Interviewer: Which surface does this nanobody cover?

Designer: A patch of strands, loops and helices on a CENP-V/GFA domain-containing protein from Gammaproteobacteria, where aromatic and aliphatic side chains mix with charged ones. Every structure and outcome here is a model's prediction, untested by experiment.

Interviewer: The target sequence, possibly one domain of the protein, is: MKGYCLCGDVSFLLTGDLPAIYQCHCSLCRRVSGSSSNSAIIVPFEQFKWLSGAINNDSGQQGIRSFSTKTGFKSDFCLHCGSPVPNLSADSRHYWVPAGLLEGPMKTQVKAHVYTNSRAEWDTAFIKDDVEKFAEMPSEQEWLALNNTNKG

The starting nanobody is: QVQLQESGGGLVQAGGSLRLSCAKSGRILKNESMGWFRQAPGKEREFVAAISWSDGSTNYADSVKGRFTILRDKGMNTAYLQMNSLEPEDTAVYYCAAWKGPIYMHPIEFFWGQGTQVTVSS

Predicted structure:
Amino acid sequence: MKGYCLCGDVSFLLTGDLPAIYQCHCSLCRRVSGSSSNSAIIVPFEQFKWLSGAINNDSGQQGIRSFSTKTGFKSDFCLHCGSPVPNLSADSRHYWVPAGLLEGPMKTQVKAHVYTNSRAEWDTAFIKDDVEKFAEMPSEQEWLALNNTNKG
Amino acid sequence: QVQLQESGGGLVQAGGSLRLSCAKSGRILKNESMGWFRQAPGKEREFVAAISWSDGSTNYADSVKGRFTILRDKGMNTAYLQMNSLEPEDTAVYYCAAWKGPIYMHPIEFFWGQGTQVTVSS
């Protein structure tokens, strides 16, 4: 599975099975995406590989820039086109990957809405769908169960 | 708001042990994780260990696996980092952190302690 930013300068490859997609409705994710939510997958480090733009280009300039809040929320984006791009999770063992960058057929779907108590007032369509909803975040056990629903 | 207070840092000789504590008070986070990060002078803050508050599952950086153990005491509302077989490269300021959700999920916000210095002499 290949992914790339709007301009193509930043690209990456995912191997193996894709985990479930979640959508975060918190105010930070809405502002970063400019939308109702931020849709993402979290993949193990070993299943992710940069193809272009992330580090050490020939000009000596990285194609990715970071913005961080004081509380530690981090947004990485393409320097040229501004698209949000993958970044390492807190444990440095996983990549957070914006789902909208992925190209091709996917064997995954949205399995959770998180931070639904922070949703935009105009974003009501998902409230009645059959996807699991969390006012803030799931527990470890709840999250693991959602990623295993395709097997049971 | 969540308030985190670290203690237990200090000077220790290589091969020695230290135990760090992080007491949590204030607003209780639902479905939280807690962890330890460290920052050596001139370097970026790096992950050390994390524990899920609900089920006790853990994750460790490769550089500390087998030497460090993260523990929780729900009754004392405290996380601990037992550091054994310390090496000079473990010298850093150690920060306790808390966040909502699973250990590996990308948090939208970290709550940080003030940090405690650990110095390992050769």

Numbering runs sequentially along each chain, with no antibody scheme. Each variant is compared with the parent, the best design so far. What happens with Y104→R, in the binder's CDR3?

Designer: The tyrosine rests against target H94 and W143, hydrogen-bonding to the latter. The variant is about level with the parent, which stays. Arginine touches target I42 and H94, forms a salt bridge with E140 and bonds to S89 through its backbone, perhaps offsetting the lost ring.

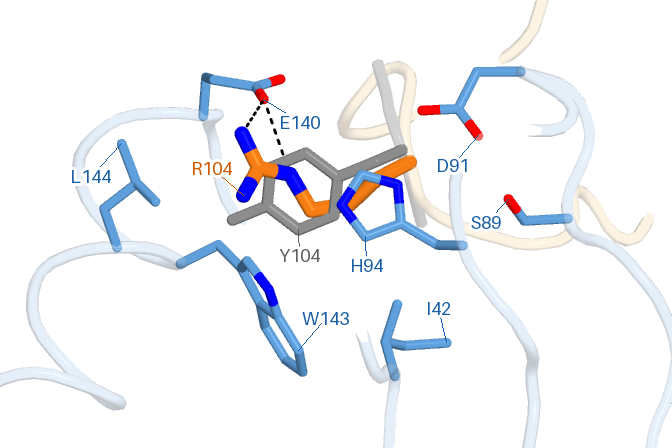
Y104→R near target I42, H94, E140 and W143, with the old side chain gray, the new one orange and target residues blue. The close-ups each come from a single predicted structure, whose polar contacts are dashed; some don't hold up in repeat predictions, and the text doesn't count them.

Interviewer: And Y104→D?

Designer: It replaces the same ring beside target H94 and W143, and again the score hardly moves, so tyrosine remains. Aspartate touches target I42 and H94 and keeps the bond to W143, though it sits near the like-charged E140. Charge seems not to be decisive here.

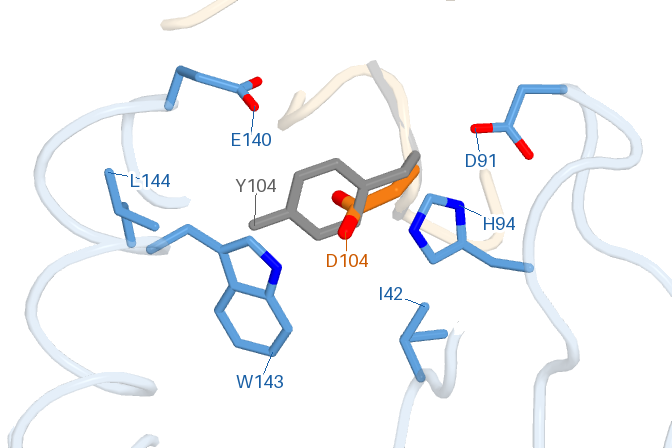
Y104→D near target I42, H94, E140 and W143.

Interviewer: What about K100→L, also in CDR3?

Designer: The lysine lies along target E136 and M137, with a salt bridge to E136. Leucine is superior by the score and enters the parent. It gives up the bridge but touches both residues and target Y115, while binder H106 gains a hydrogen bond to the target's K74 backbone. These additions may outweigh the lost charge pair.

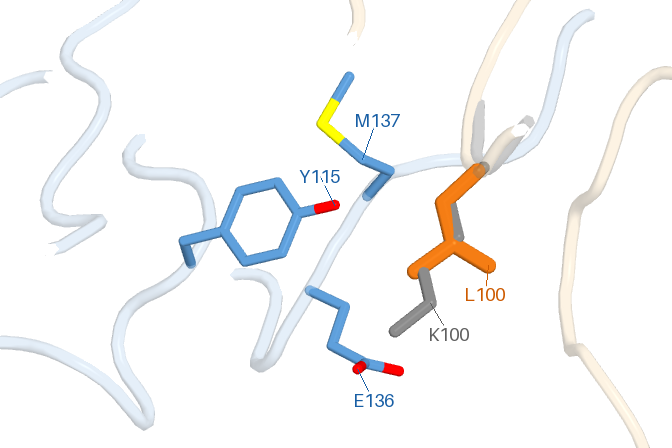
K100→L beside target Y115, E136 and M137.

Interviewer: How does M105→L fare?

Designer: This CDR3 methionine contacts target Y22, M137 and W143. By the score the variant is superior, and it becomes the parent. Leucine keeps those neighbours and adds target I42 and P138, so its branched shape probably suits this hydrophobic patch. Binder I103 also settles against target A90 and D91, losing its backbone bond to E140.

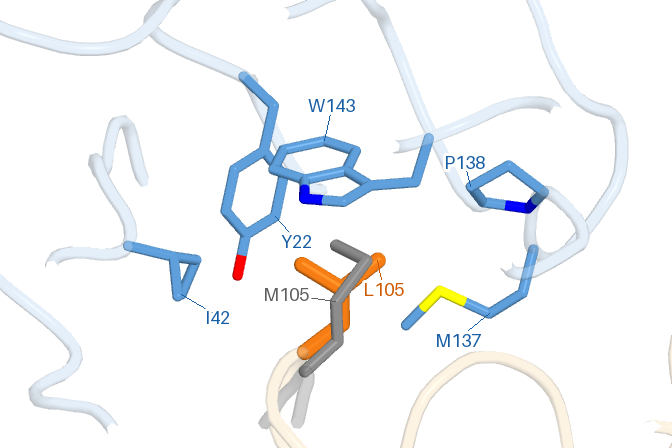
M105→L among target Y22, I42, M137, P138 and W143.

Interviewer: Over in CDR2, what does D55→T do?

Designer: The aspartate hydrogen-bonds to target S139 and the backbone of Q141, which it also leans on. Threonine is far inferior by the score and is dropped. It bonds to target E140 instead, and binder P102 and I103 lose contacts with target S139, A90 and D91. Aspartate may hold an alignment on which CDR3 depends.

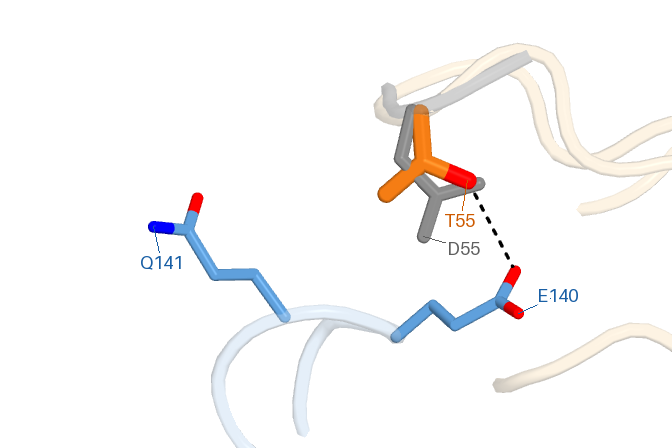
D55→T near target E140 and Q141, with the old binder laid onto the new pose.

Interviewer: What of Y104→S?

Designer: In this parent, the tyrosine touches target I42, H94, E140 and W143 and hydrogen-bonds to E140. Serine proves inferior by the score, so tyrosine stays. Serine bonds to target W143 but packs only against H94. Since arginine and aspartate are tolerated in the starting design, it may simply be too small.

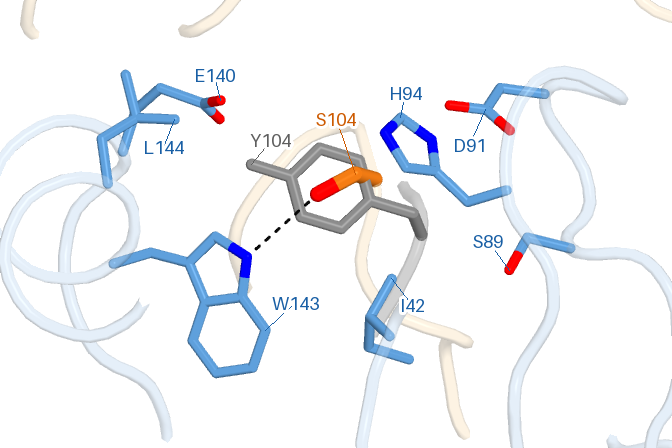
Y104→S near target I42, H94, E140 and W143.

Interviewer: And the pair L100→K + H106→Y?

Designer: The leucine touches target E136 and M137; the histidine, also in CDR3, bonds to target N87 and rests on W96. Together the changes are superior by the score, and both carry forward. Lysine restores the salt bridge to E136. Tyrosine lies against target F73, K74 and W96, bonds to the K74 backbone, and uses its own backbone to bond to Y22. The larger ring plausibly fills this aromatic site better, but the variant cannot separate the two changes.

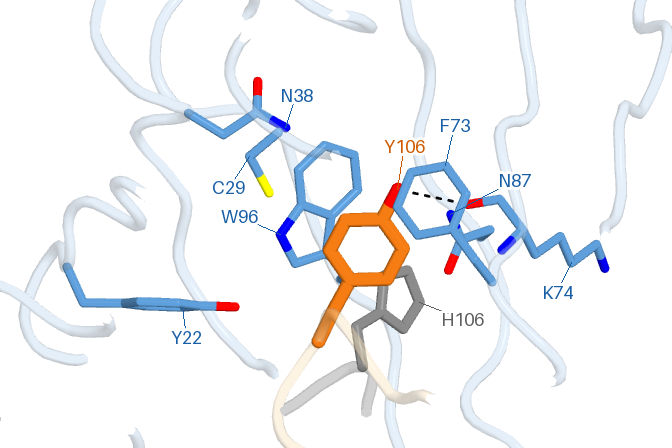
H106→Y among target Y22, F73, K74, N87 and W96.

Interviewer: How about D55→G + Y106→H?

Designer: The aspartate now leans on target Q141, and the tyrosine has the contacts just described. This variant is inferior by a wide margin, and neither change is kept. Glycine makes no lasting contact, and histidine touches only target K74. Either loss could be responsible.

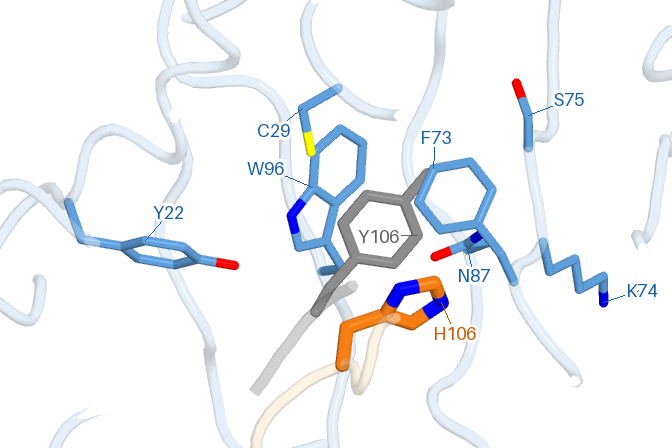
Y106→H among target Y22, F73, K74 and W96.

Interviewer: What comes of G101→R?

Designer: This CDR3 glycine only grazes target M137 and P138. By the score, arginine is much inferior, and the parent stands. It touches and hydrogen-bonds to target Y115, while N31 in the binder's CDR1 loses its hold on target M137, P138 and S139. Its new contacts may be too poor a return for that rearrangement.

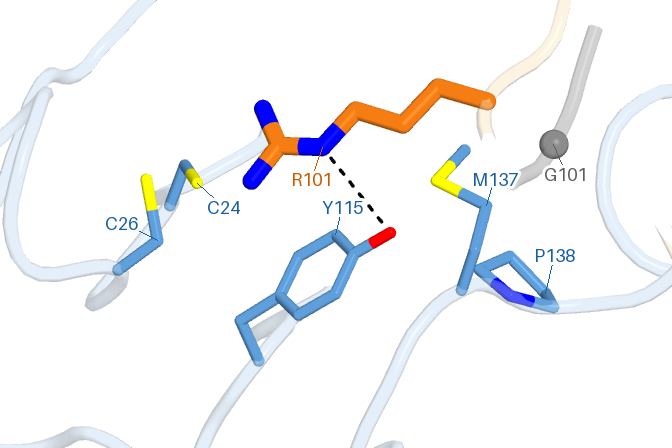
G101→R near target Y115, M137 and P138.

Interviewer: And D55→G alone?

Designer: That removes the side chain resting on target Q141. The result is far inferior by the score and is set aside. Glycine finds no stable partner, and binder N31, K100 and I103 lose packing against target P138, E136 and A90, respectively. As with threonine, the effects spread, suggesting that aspartate helps position several loops.

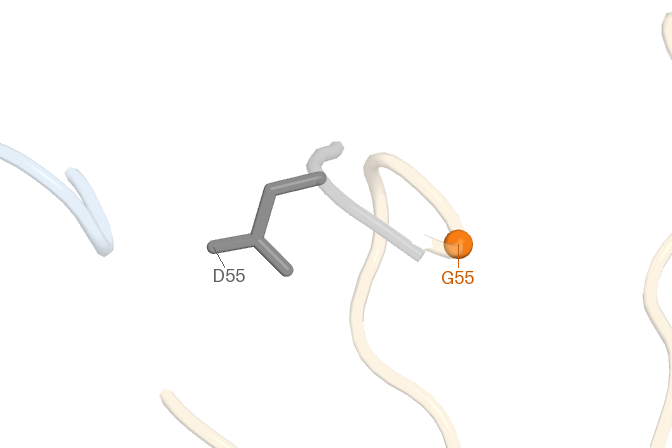
D55→G, with the old binder laid onto the new pose and no target residue close enough to draw.

Interviewer: What about its neighbour, with S54→D?

Designer: The serine has no persistent contact with the target. The variant roughly ties with the parent and is not adopted. Aspartate touches and hydrogen-bonds to target S139, but an exposed bond may barely repay the cost of displacing water.

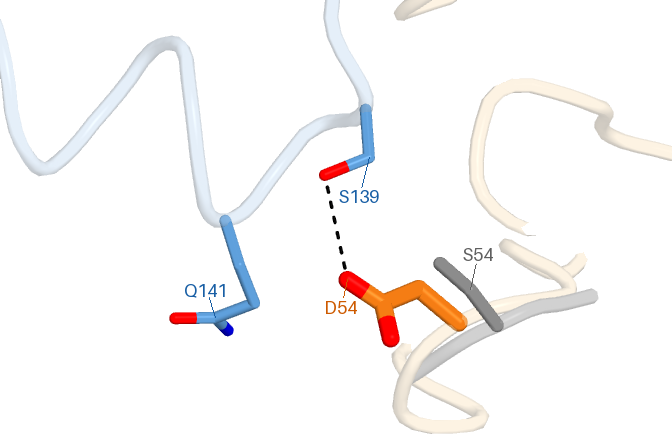
S54→D beside target S139 and Q141.

Interviewer: What does G101→Y give?

Designer: The starting point is again the glycine brushing target M137 and P138. Tyrosine is superior by the score, making a new parent. It lies against target E136 and M137 and hydrogen-bonds to E136, while binder P107 and F110 gain contacts with target C26 and A90, respectively. Binder N31 loses the same contacts as with arginine, so that loss alone cannot explain arginine's result. A ring covering this stretch is probably the better replacement.

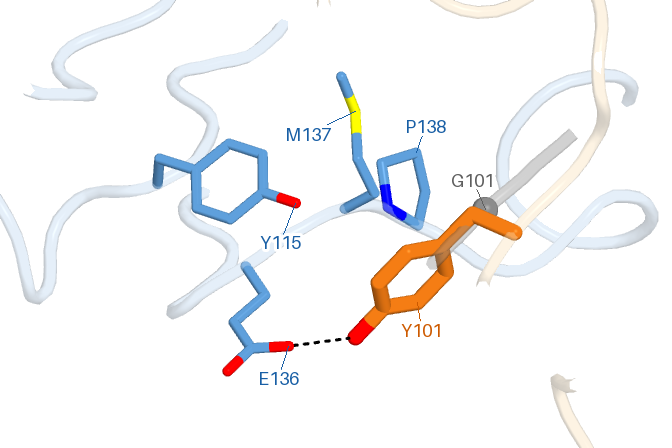
G101→Y near target Y115, E136, M137 and P138.

Interviewer: Further along CDR3, how does F110→T do?

Designer: The phenylalanine touches target A90 and shares a backbone-to-backbone hydrogen bond with T71. The score puts threonine far below it, so phenylalanine stays. Threonine holds no steady contact, the binder shifts its pose, and binder F37, F47 and N59 lose contacts with target A90 and D91. The ring may brace both the backbone bond and the neighbouring framework.

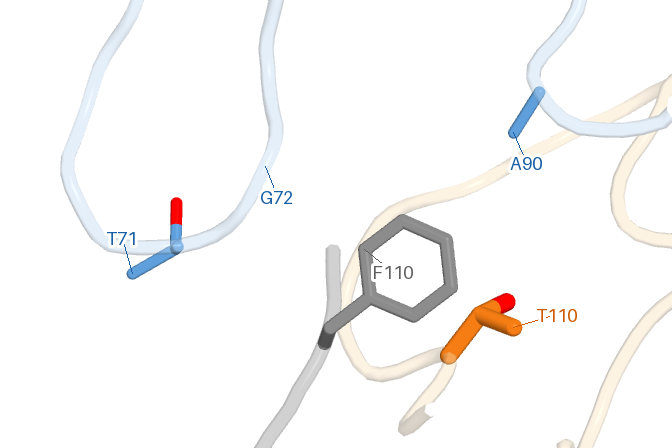
F110→T near target T71, G72 and A90.

Interviewer: And Y106→P?

Designer: The tyrosine sits against target F73 and W96, with hydrogen bonds to Y22 and the K74 backbone. Proline is inferior by the score and is not retained. It touches target I42 and W96, but makes neither bond and misses F73. Its lack of a backbone NH and of a long, hydroxyl-tipped side chain likely accounts for this.

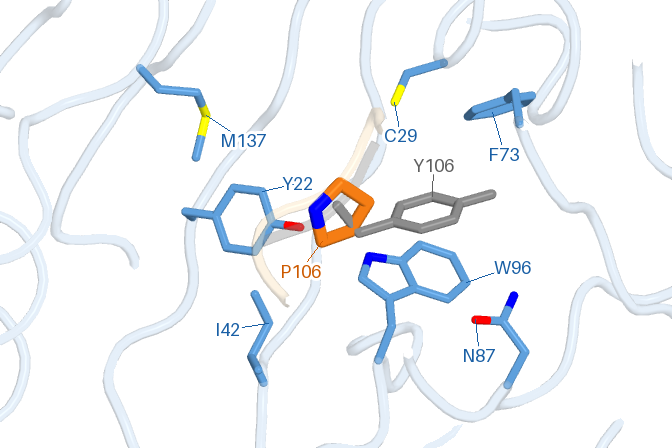
Y106→P among target Y22, I42, F73 and W96.

Interviewer: What happens with F110→Y?

Designer: The parent's phenylalanine has its contact with target A90 and its backbone bond to T71. The two designs come out about even, leaving the parent in place. Tyrosine preserves the bond and touches target G72, while binder F47 picks up A90. Either aromatic ring seems to serve.

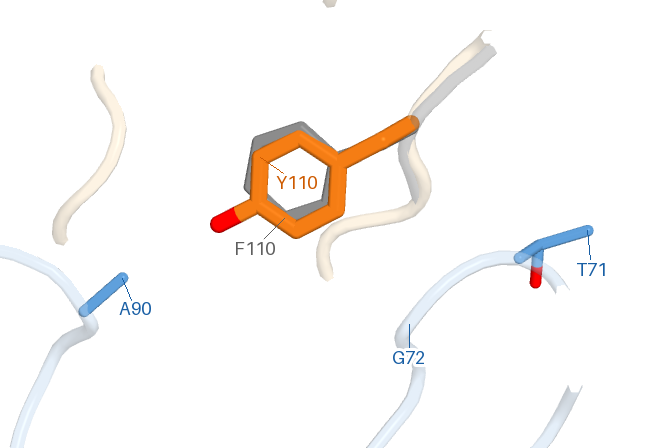
F110→Y near target T71, G72 and A90.

Interviewer: And P102→Y?

Designer: This CDR3 proline rests on target E140. Tyrosine is greatly inferior by the score, so proline remains. The new ring still touches E140, but binder Y101 loses its packing against target E136, and binder Y104 its bond to E140. Proline's rigidity may keep those neighbours in position.

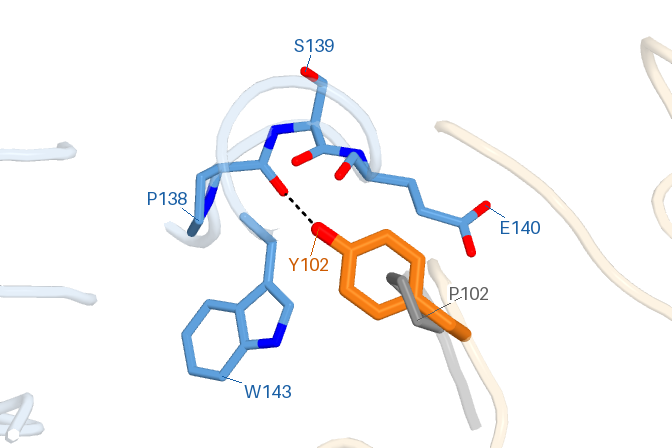
P102→Y near target P138, S139, E140 and W143.

Interviewer: Which design is best overall?

Designer: The one carrying G101→Y + M105→L + H106→Y, with position 100 back at lysine. It is far superior to the start by the score, and its interface is predicted with confidence.

Its sequence is: QVQLQESGGGLVQAGGSLRLSCAKSGRILKNESMGWFRQAPGKEREFVAAISWSDGSTNYADSVKGRFTILRDKGMNTAYLQMNSLEPEDTAVYYCAAWKYPIYLYPIEFFWGQGTQVTVSS

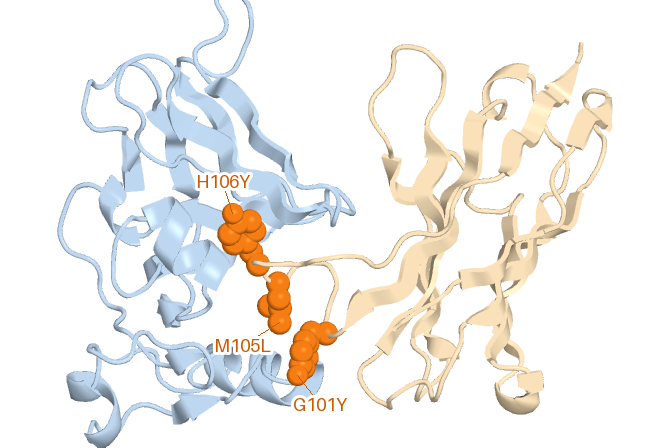
The final complex, with the target pale blue, the binder pale orange and side chains that differ from the start as orange spheres.

Interviewer: So what does this target want from a binder?

Designer: The predictions favor a CDR3 that pairs hydrophobic packing with hydrogen bonds. That means tyrosine at 101 against target E136 and M137, leucine at 105 against M137 and W143, and tyrosine at 106 against F73 and W96, reaching the K74 backbone. Binder position 110 does best with an aromatic ring and its backbone paired with target T71. Position 104 tolerates tyrosine or either charge, at least in the starting design, and both lysine and leucine appear at 100 in improved variants.

They also favor keeping the binder's D55 and P102, which seem to organize the loops, while its F37, F47, N59 and D62 meet the target loop bearing A90, D91 and R93. The choices to avoid in the binder are glycine or threonine at 55, arginine at 101, tyrosine at 102 and threonine at 110, and, less severely, serine at 104 and proline at 106.